User: The target is the fungal small ribosomal subunit protein bS6m.

Target sequence: MPLYELIGIVRPGKIAEVREIAKTTSTLILNAGGVIRGITNWGTFLLPSPQRRHNAVYHFGHHFIVRFDSSSRTQHAVRRTLGLDPRMIRYSVVKMGSTLDEIKDVAGKAEWAPRPGKI

Starting nanobody, numbered sequentially along the chain: QVKLQESGGGLVQPGGSLRLSCASSVPLLRFPILGWYRQAPGKQRELVAGIFGGVDTDYADSVKGRFTISRDDAKNTVFLQMNSLTTEDTAVYYCNARSPFPDDRYSYWGQGTQVTVSS

Here is the predicted structure of the unmutated complex.
Amino acid sequence: MPLYELIGIVRPGKIAEVREIAKTTSTLILNAGGVIRGITNWGTFLLPSPQRRHNAVYHFGHHFIVRFDSSSRTQHAVRRTLGLDPRMIRYSVVKMGSTLDEIKDVAGKAEWAPRPGKI
Amino acid sequence: QVKLQESGGGLVQPGGSLRLSCASSVPLLRFPILGWYRQAPGKQRELVAGIFGGVDTDYADSVKGRFTISRDDAKNTVFLQMNSLTTEDTAVYYCNARSPFPDDRYSYWGQGTQVTVSS
């Protein structure tokens, strides 16, 4: 089962919105038979460029990271769910690996730089 | 235009200490990921220490307990305090600042500062 890393940016102001989105995402993954390795809350940072979402322009966003194992189908469902959420400013999902040797030692907490070669 | 400038490198005897500085031309709040990397002759560049999500730190095993990464947001500066230096720490040290997204348009490197540990 491939390993993915989701990076999500939520509109700032209400931590409860970040918690709800992370819970929805995790529930979708778990219900599909996936595994959550960890959820990391990075907090609010200035965006590289202002982002328009619906009727608002955002200069800051709350960053959270989820590392999870799932099928490609489940990962696409996660992307679709996040893409429809008006509280999301931006998201990205990256495949970190698909074989046991590639993924067996990856920590759930996103505490350090991306894998070698992805600097 | 983002610029990172390292300073504080030099020649030091084994057991000595150095403090590296990385001055940013923009607020550090722009960057969810800040880090120090090093590259010894004939080796690949490796992560030494990182600050993630503004407050979480992580270190390479080889420097844990000896090196400390910190930041001063008022001065837009990231520091690396290096204690108990050994010849194995000889390298060019680079500052890196980036977003968590895989697009390197938002990744910035300094020019590097040489650290030489020699008796």

All structures and binding changes here are computed predictions, unconfirmed by measurement.

What do the binder mutations G54Y and D56N do together?

Advisor: They are expected to enhance affinity, and this mutant becomes the running best. In CDR2, Gly54 only grazes target Phe45, whereas Tyr54 rests against it and hydrogen-bonds to the backbone of target Thr44. Asn56 still touches target Lys109 but gives up the aspartate's salt bridge. Covering an aromatic surface may outweigh that loss, though neither mutation is tested alone.

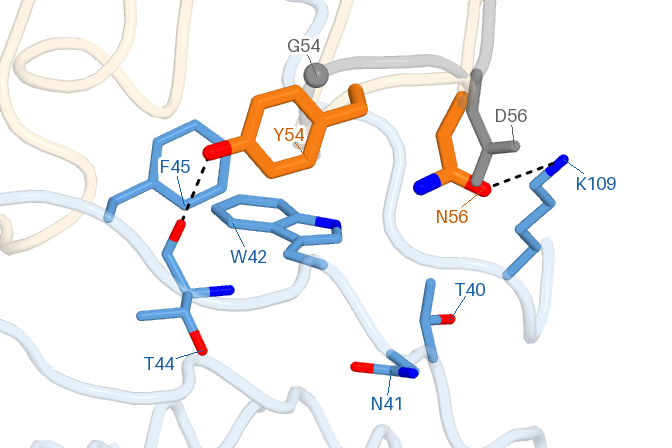
G54Y and D56N, with old side chains gray, new ones orange, and target residues including Thr44, Phe45 and Lys109 blue. The close-ups each come from a single predicted structure, whose polar contacts are dashed; a bond that most other predictions lack is treated as absent in the text.

User: What about L29Y with G53N?

Advisor: This mutant is far inferior to the running best by the score. Binder Leu29, in CDR1, shares a backbone hydrogen bond with target Leu46 and nestles against Leu46 and Phe60, while binder Gly53 skims target Trp42 and Phe45. The larger replacements may not fit, but the mutant cannot be placed reliably.

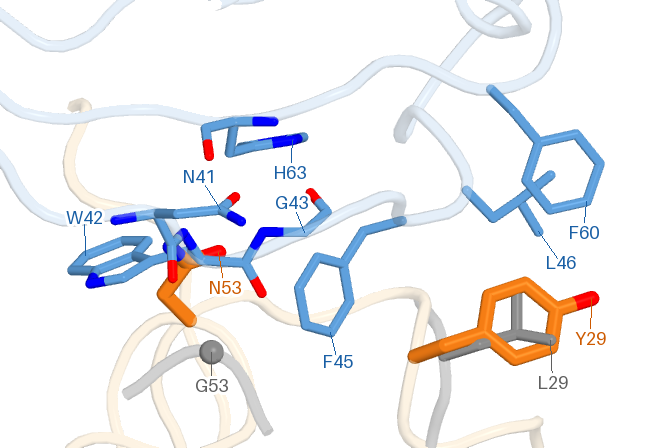
L29Y and G53N overlaid on the earlier pose, with target Trp42, Phe45, Leu46 and Phe60.

User: How does R30M fare?

Advisor: It is expected to reduce affinity. Either side chain touches target Leu46, but with methionine, neighbouring binder Leu29 loses its packing against target Leu46 and Phe60. Arginine may help position this stretch of CDR1.

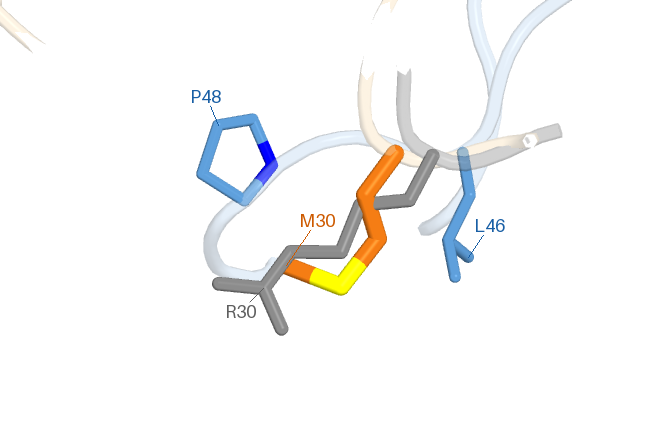
R30M beside target Leu46 and Pro48.

User: And G50I?

Advisor: G50I is superior by the score and joins the running best. Neither residue at this CDR2 position holds a lasting contact with the target. The binder shifts, and its Ile33 leaves target Trp112. The contacts do not explain the gain; isoleucine might brace the nanobody itself.

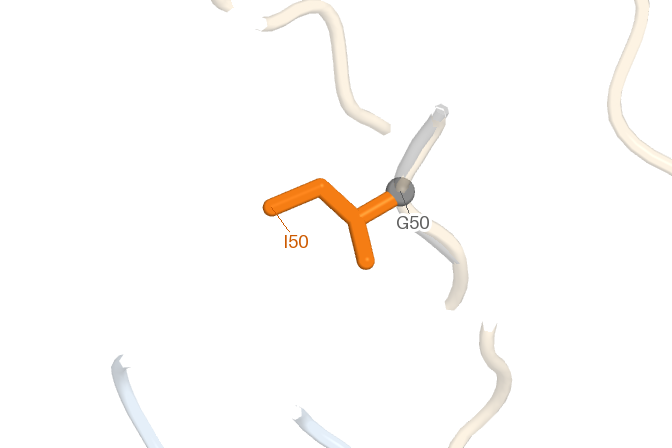
G50I, with the old binder overlaid on the new pose.

User: What happens with F52L?

Advisor: Predicted affinity is essentially unchanged, so Phe52 stays. The pose moves, but leucine meets target Trp42 as phenylalanine does, suggesting that a nonaromatic hydrophobic side chain can also serve here.

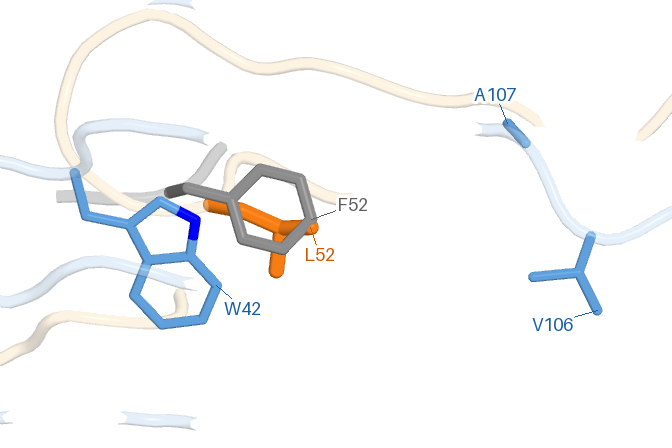
F52L with target Trp42, Val106 and Ala107.

User: What about F31L plus G53P?

Advisor: The pair is expected to reduce affinity sharply. Binder Phe31 only brushes target Phe45, and Gly53 lies at the edge of target Trp42 and Phe45. No dependable pose emerges for the mutant. Proline restricts the backbone and could distort CDR2, but this pair alone cannot assign blame.

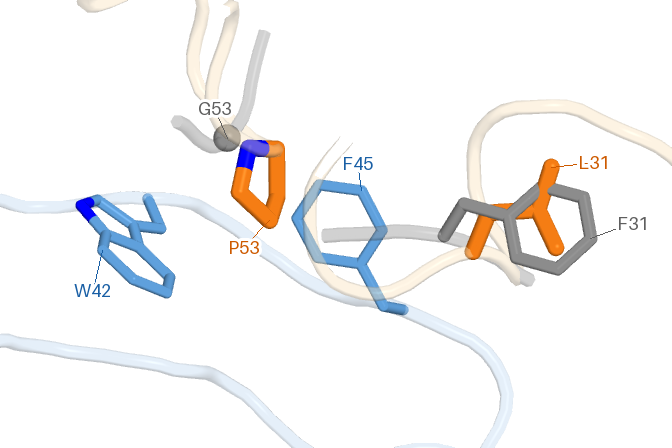
F31L and G53P overlaid on the earlier pose, with target Trp42 and Phe45.

User: And F31L alone?

Advisor: It is inferior by the score, though less severely, which suggests that G53P adds harm of its own. Leu31 keeps the faint contact with target Phe45, but the binder moves and its Pro32 loses target His63. The phenylalanine ring may support the shape of CDR1.

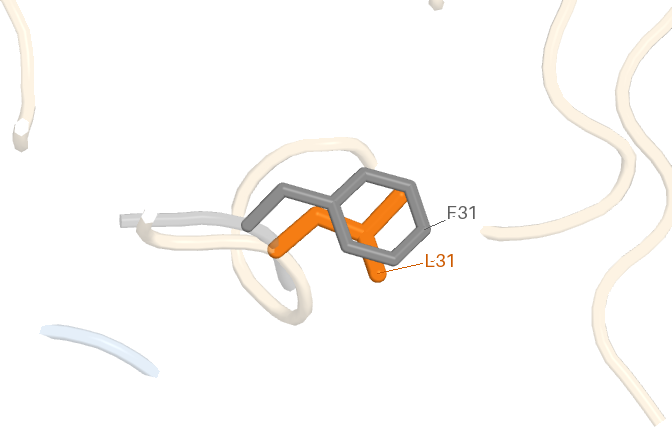
F31L in the binder.

User: What does Y54M do?

Advisor: It is about level by the score, and Tyr54 is kept. Methionine still covers target Phe45, while a backbone hydrogen bond with target Trp42 replaces the bond to Thr44. In the shifted pose, binder Leu29 loses its packing on target Leu46. These changes may roughly cancel.

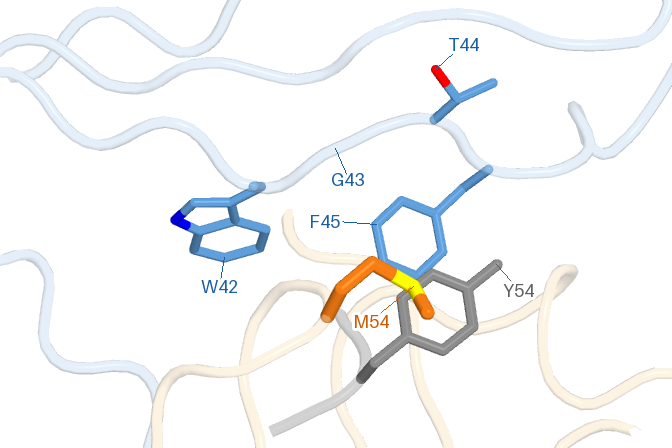
Y54M beside target Trp42, Gly43, Thr44 and Phe45.

User: How about P32M with G53I?

Advisor: A large reduction in affinity is expected. Binder Pro32 sits against target Trp42, Phe45 and His63, and binder Gly53 borders the first two. The mutant has no trustworthy placement. Added bulk could crowd this patch, or losing proline could loosen CDR1.

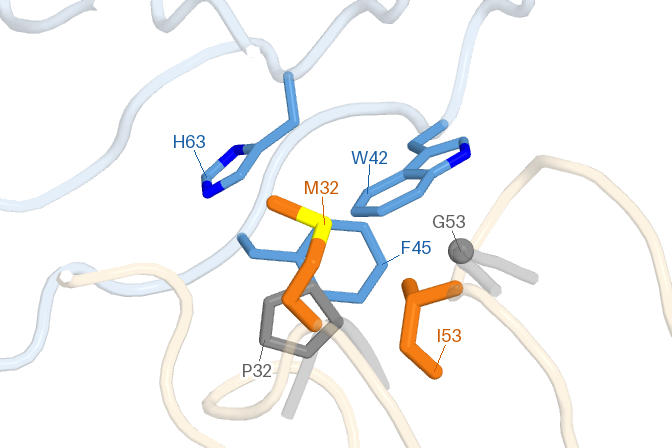
P32M and G53I overlaid on the earlier pose, with target Trp42, Phe45 and His63.

User: What comes of T57K?

Advisor: By the score, it is far inferior. Thr57, in CDR2, hardly reaches target Arg115, whereas Lys57 makes a backbone hydrogen bond to target Lys109. The binder repositions, so that its Asp103 gains a salt bridge with target Arg90 and its Pro102 leaves target Val94. These contacts do not readily explain so large a setback.

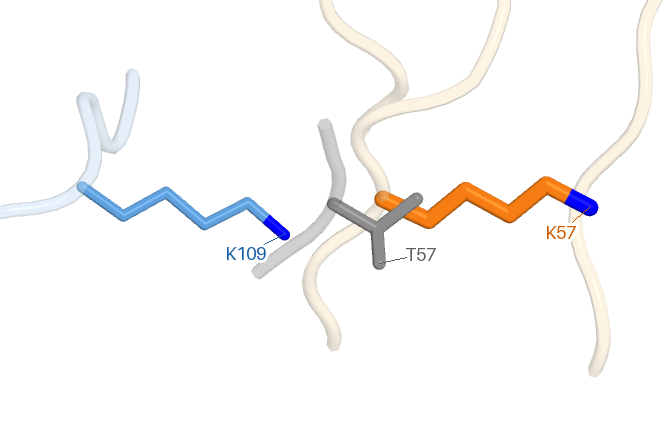
T57K with target Lys109.

User: And F31K together with Y54W?

Advisor: This mutant is expected to reduce affinity greatly. Trp54 keeps tyrosine's contacts with target Thr44 and Phe45, adding Gly43 and a backbone hydrogen bond with Trp42. Lys31 loses the light touch on target Phe45. The shifted binder gains some contacts elsewhere, but its Pro32 leaves target His63 and its Phe101 leaves target Tyr91. Given F31L, losing Phe31 is a plausible cause, although tryptophan may contribute.

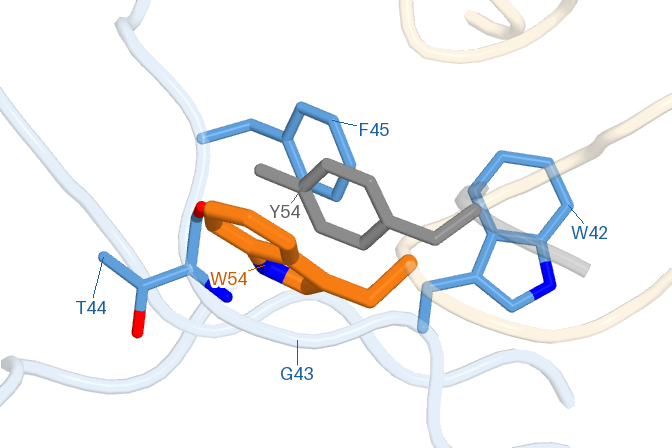
Y54W beside target Trp42, Gly43, Thr44 and Phe45.

User: What about F31L with Y59S?

Advisor: It is inferior by the score, much like F31L alone. Leu31 again skims target Phe45, and binder Pro32 again parts from target His63. Neither tyrosine nor serine at CDR2 position 59 engages the target steadily, so F31L may account for the result.

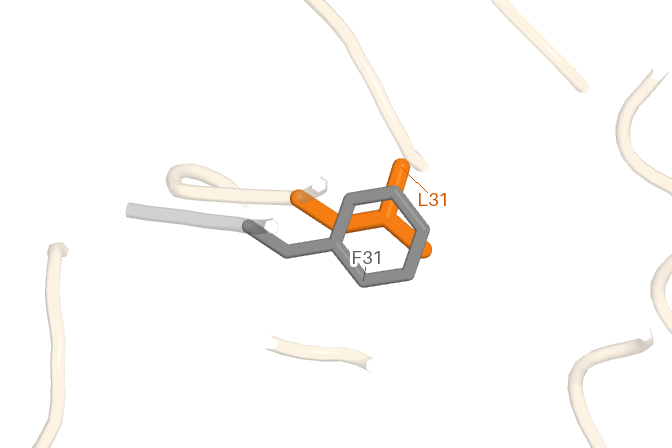
The binder's F31L mutation.

User: How does P100Y fare?

Advisor: It is expected to reduce affinity. In CDR3, Tyr100 retains proline's contacts with target Ile7 and Trp42 and adds a hydrogen bond to target Glu5. However, the pose shifts, separating binder Phe101 from target Tyr91 and binder Pro102 from target Val94. Compact, rigid proline may position its neighbours better.

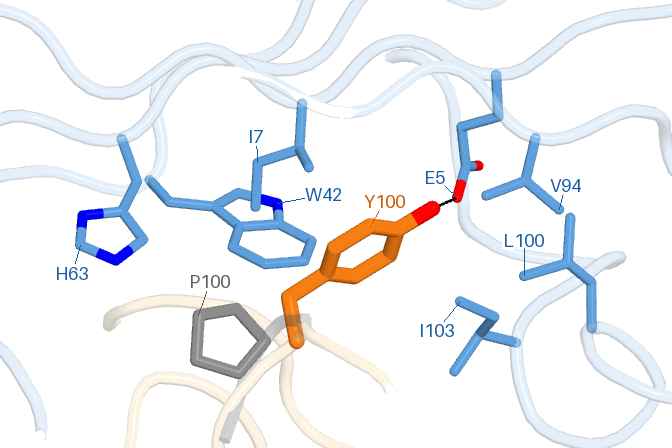
P100Y with target Glu5, Ile7, Trp42 and Val94.

User: And F31P?

Advisor: This mutant is far inferior by the score. Although Phe31 makes only glancing contact with target Phe45, proline leaves the binder without a reliable pose. Like F31L, this suggests that the ring shapes CDR1, and proline may also strain the backbone.

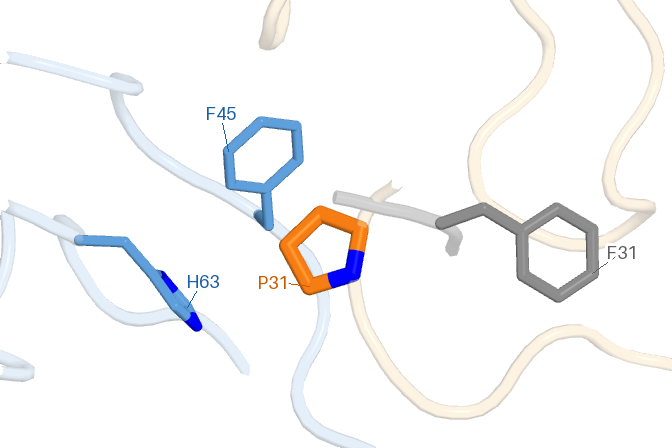
F31P with target Phe45 and His63.

User: What does S99Y do?

Advisor: It is expected to enhance affinity greatly and is carried into the running best. Ser99, in CDR3, has no stable partner on the target, whereas Tyr99 lies against target Pro48 and His63 and hydrogen-bonds to that histidine. Tyrosine plausibly fills unused space, offering both a ring for packing and a polar hydroxyl.

As the pose adjusts, binder Arg71 meets target Phe45 and binder Asp104 meets target Pro48. Binder Pro102 trades target Val94 for Ser92, and binder Pro32 gives up target His63.

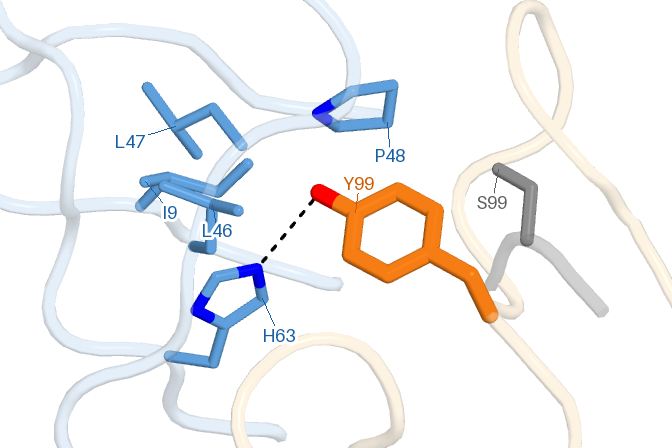
S99Y with target Leu46, Leu47, Pro48 and His63.

User: What about P32Y with D104Y?

Advisor: The combination is far inferior by the score. In the running best, Pro32 fits against target Trp42 and Phe45, while Asp104 touches target Pro48 and forms a salt bridge with target Arg90. The mutant's pose is uncertain. Crowding at position 32, the lost charge at 104, or both could be responsible.

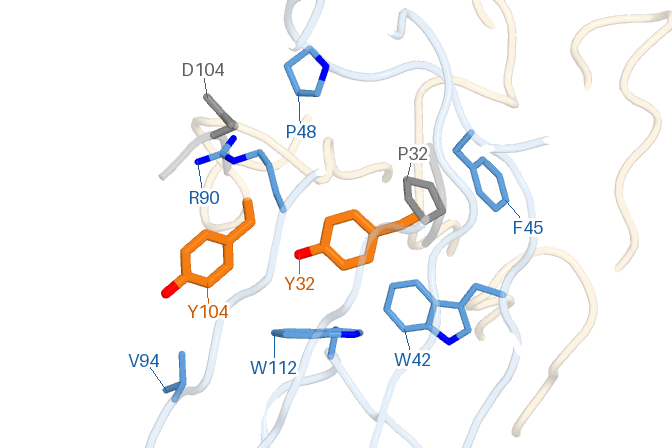
P32Y and D104Y overlaid on the earlier pose, with target Trp42, Phe45, Pro48 and Arg90.

User: And I33S?

Advisor: It is expected to reduce affinity steeply. Ile33, in CDR1, presses against target Trp42, a contact that small, polar serine does not sustain. Binder Tyr54, Asn56 and Arg71 also lose their packing on target Gly43, Thr40 and Phe45, respectively. New contacts with target Lys109 and Val94 apparently cannot replace hydrophobic cover for the tryptophan.

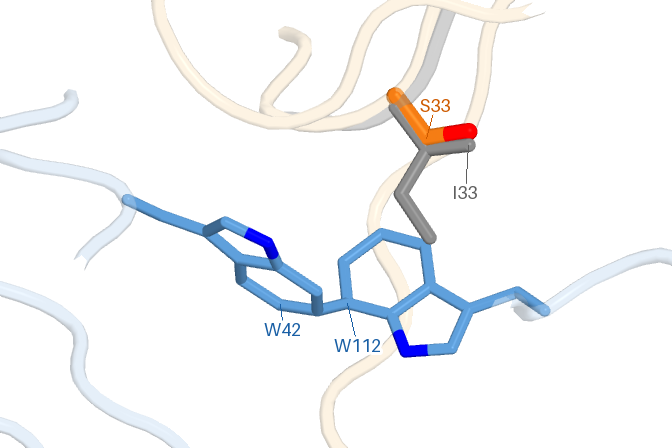
I33S with target Trp42 and Trp112.

User: Which design is best overall, and what does this target want from a binder?

Advisor: The best carries G50I, G54Y, D56N and S99Y. It is far superior to the start by the score, with a confidently predicted interface.

Final sequence: QVKLQESGGGLVQPGGSLRLSCASSVPLLRFPILGWYRQAPGKQRELVAIIFGYVNTDYADSVKGRFTISRDDAKNTVFLQMNSLTTEDTAVYYCNARYPFPDDRYSYWGQGTQVTVSS

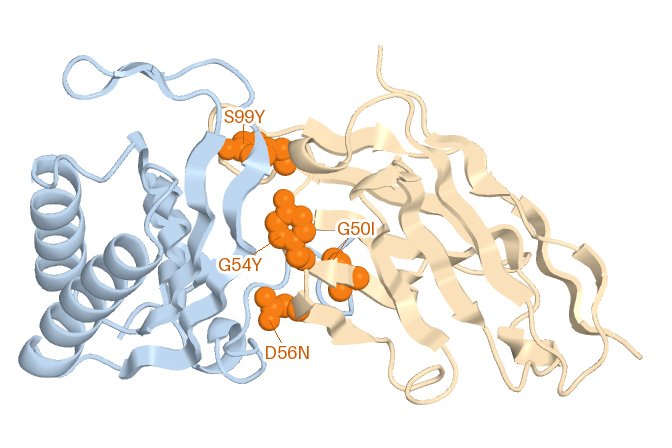
The final complex, with the target pale blue, the binder pale orange, and side chains that differ from the start as orange spheres.

The predictions favor hydrophobic cover for target Trp42 and Phe45, supplied by binder Pro32, Ile33, Phe52 and Tyr54. Leucine at 52 or methionine at 54 does about as well. Alongside, binder Leu29 and Asn56 hydrogen-bond to the target backbone at Leu46 and Asn41.

In CDR3, they favor tyrosine at 99 against target Pro48 and His63, the clearest single gain, and proline at 100. Binder Phe101 covers the patch around target Ile7 and Ile9, and binder Asp104 pairs with target Arg90, though neither is tested alone. Phe31 and Ile50 are preferred in the binder despite little or no target contact, perhaps as structural support.

The predictions argue against replacing Phe31, and against R30M, I33S, T57K and P100Y. Pro32 and Gly53 also look best left alone, although that evidence comes from double mutants. An extra hydrogen bond or salt bridge is no assurance of better predicted affinity when existing packing is lost.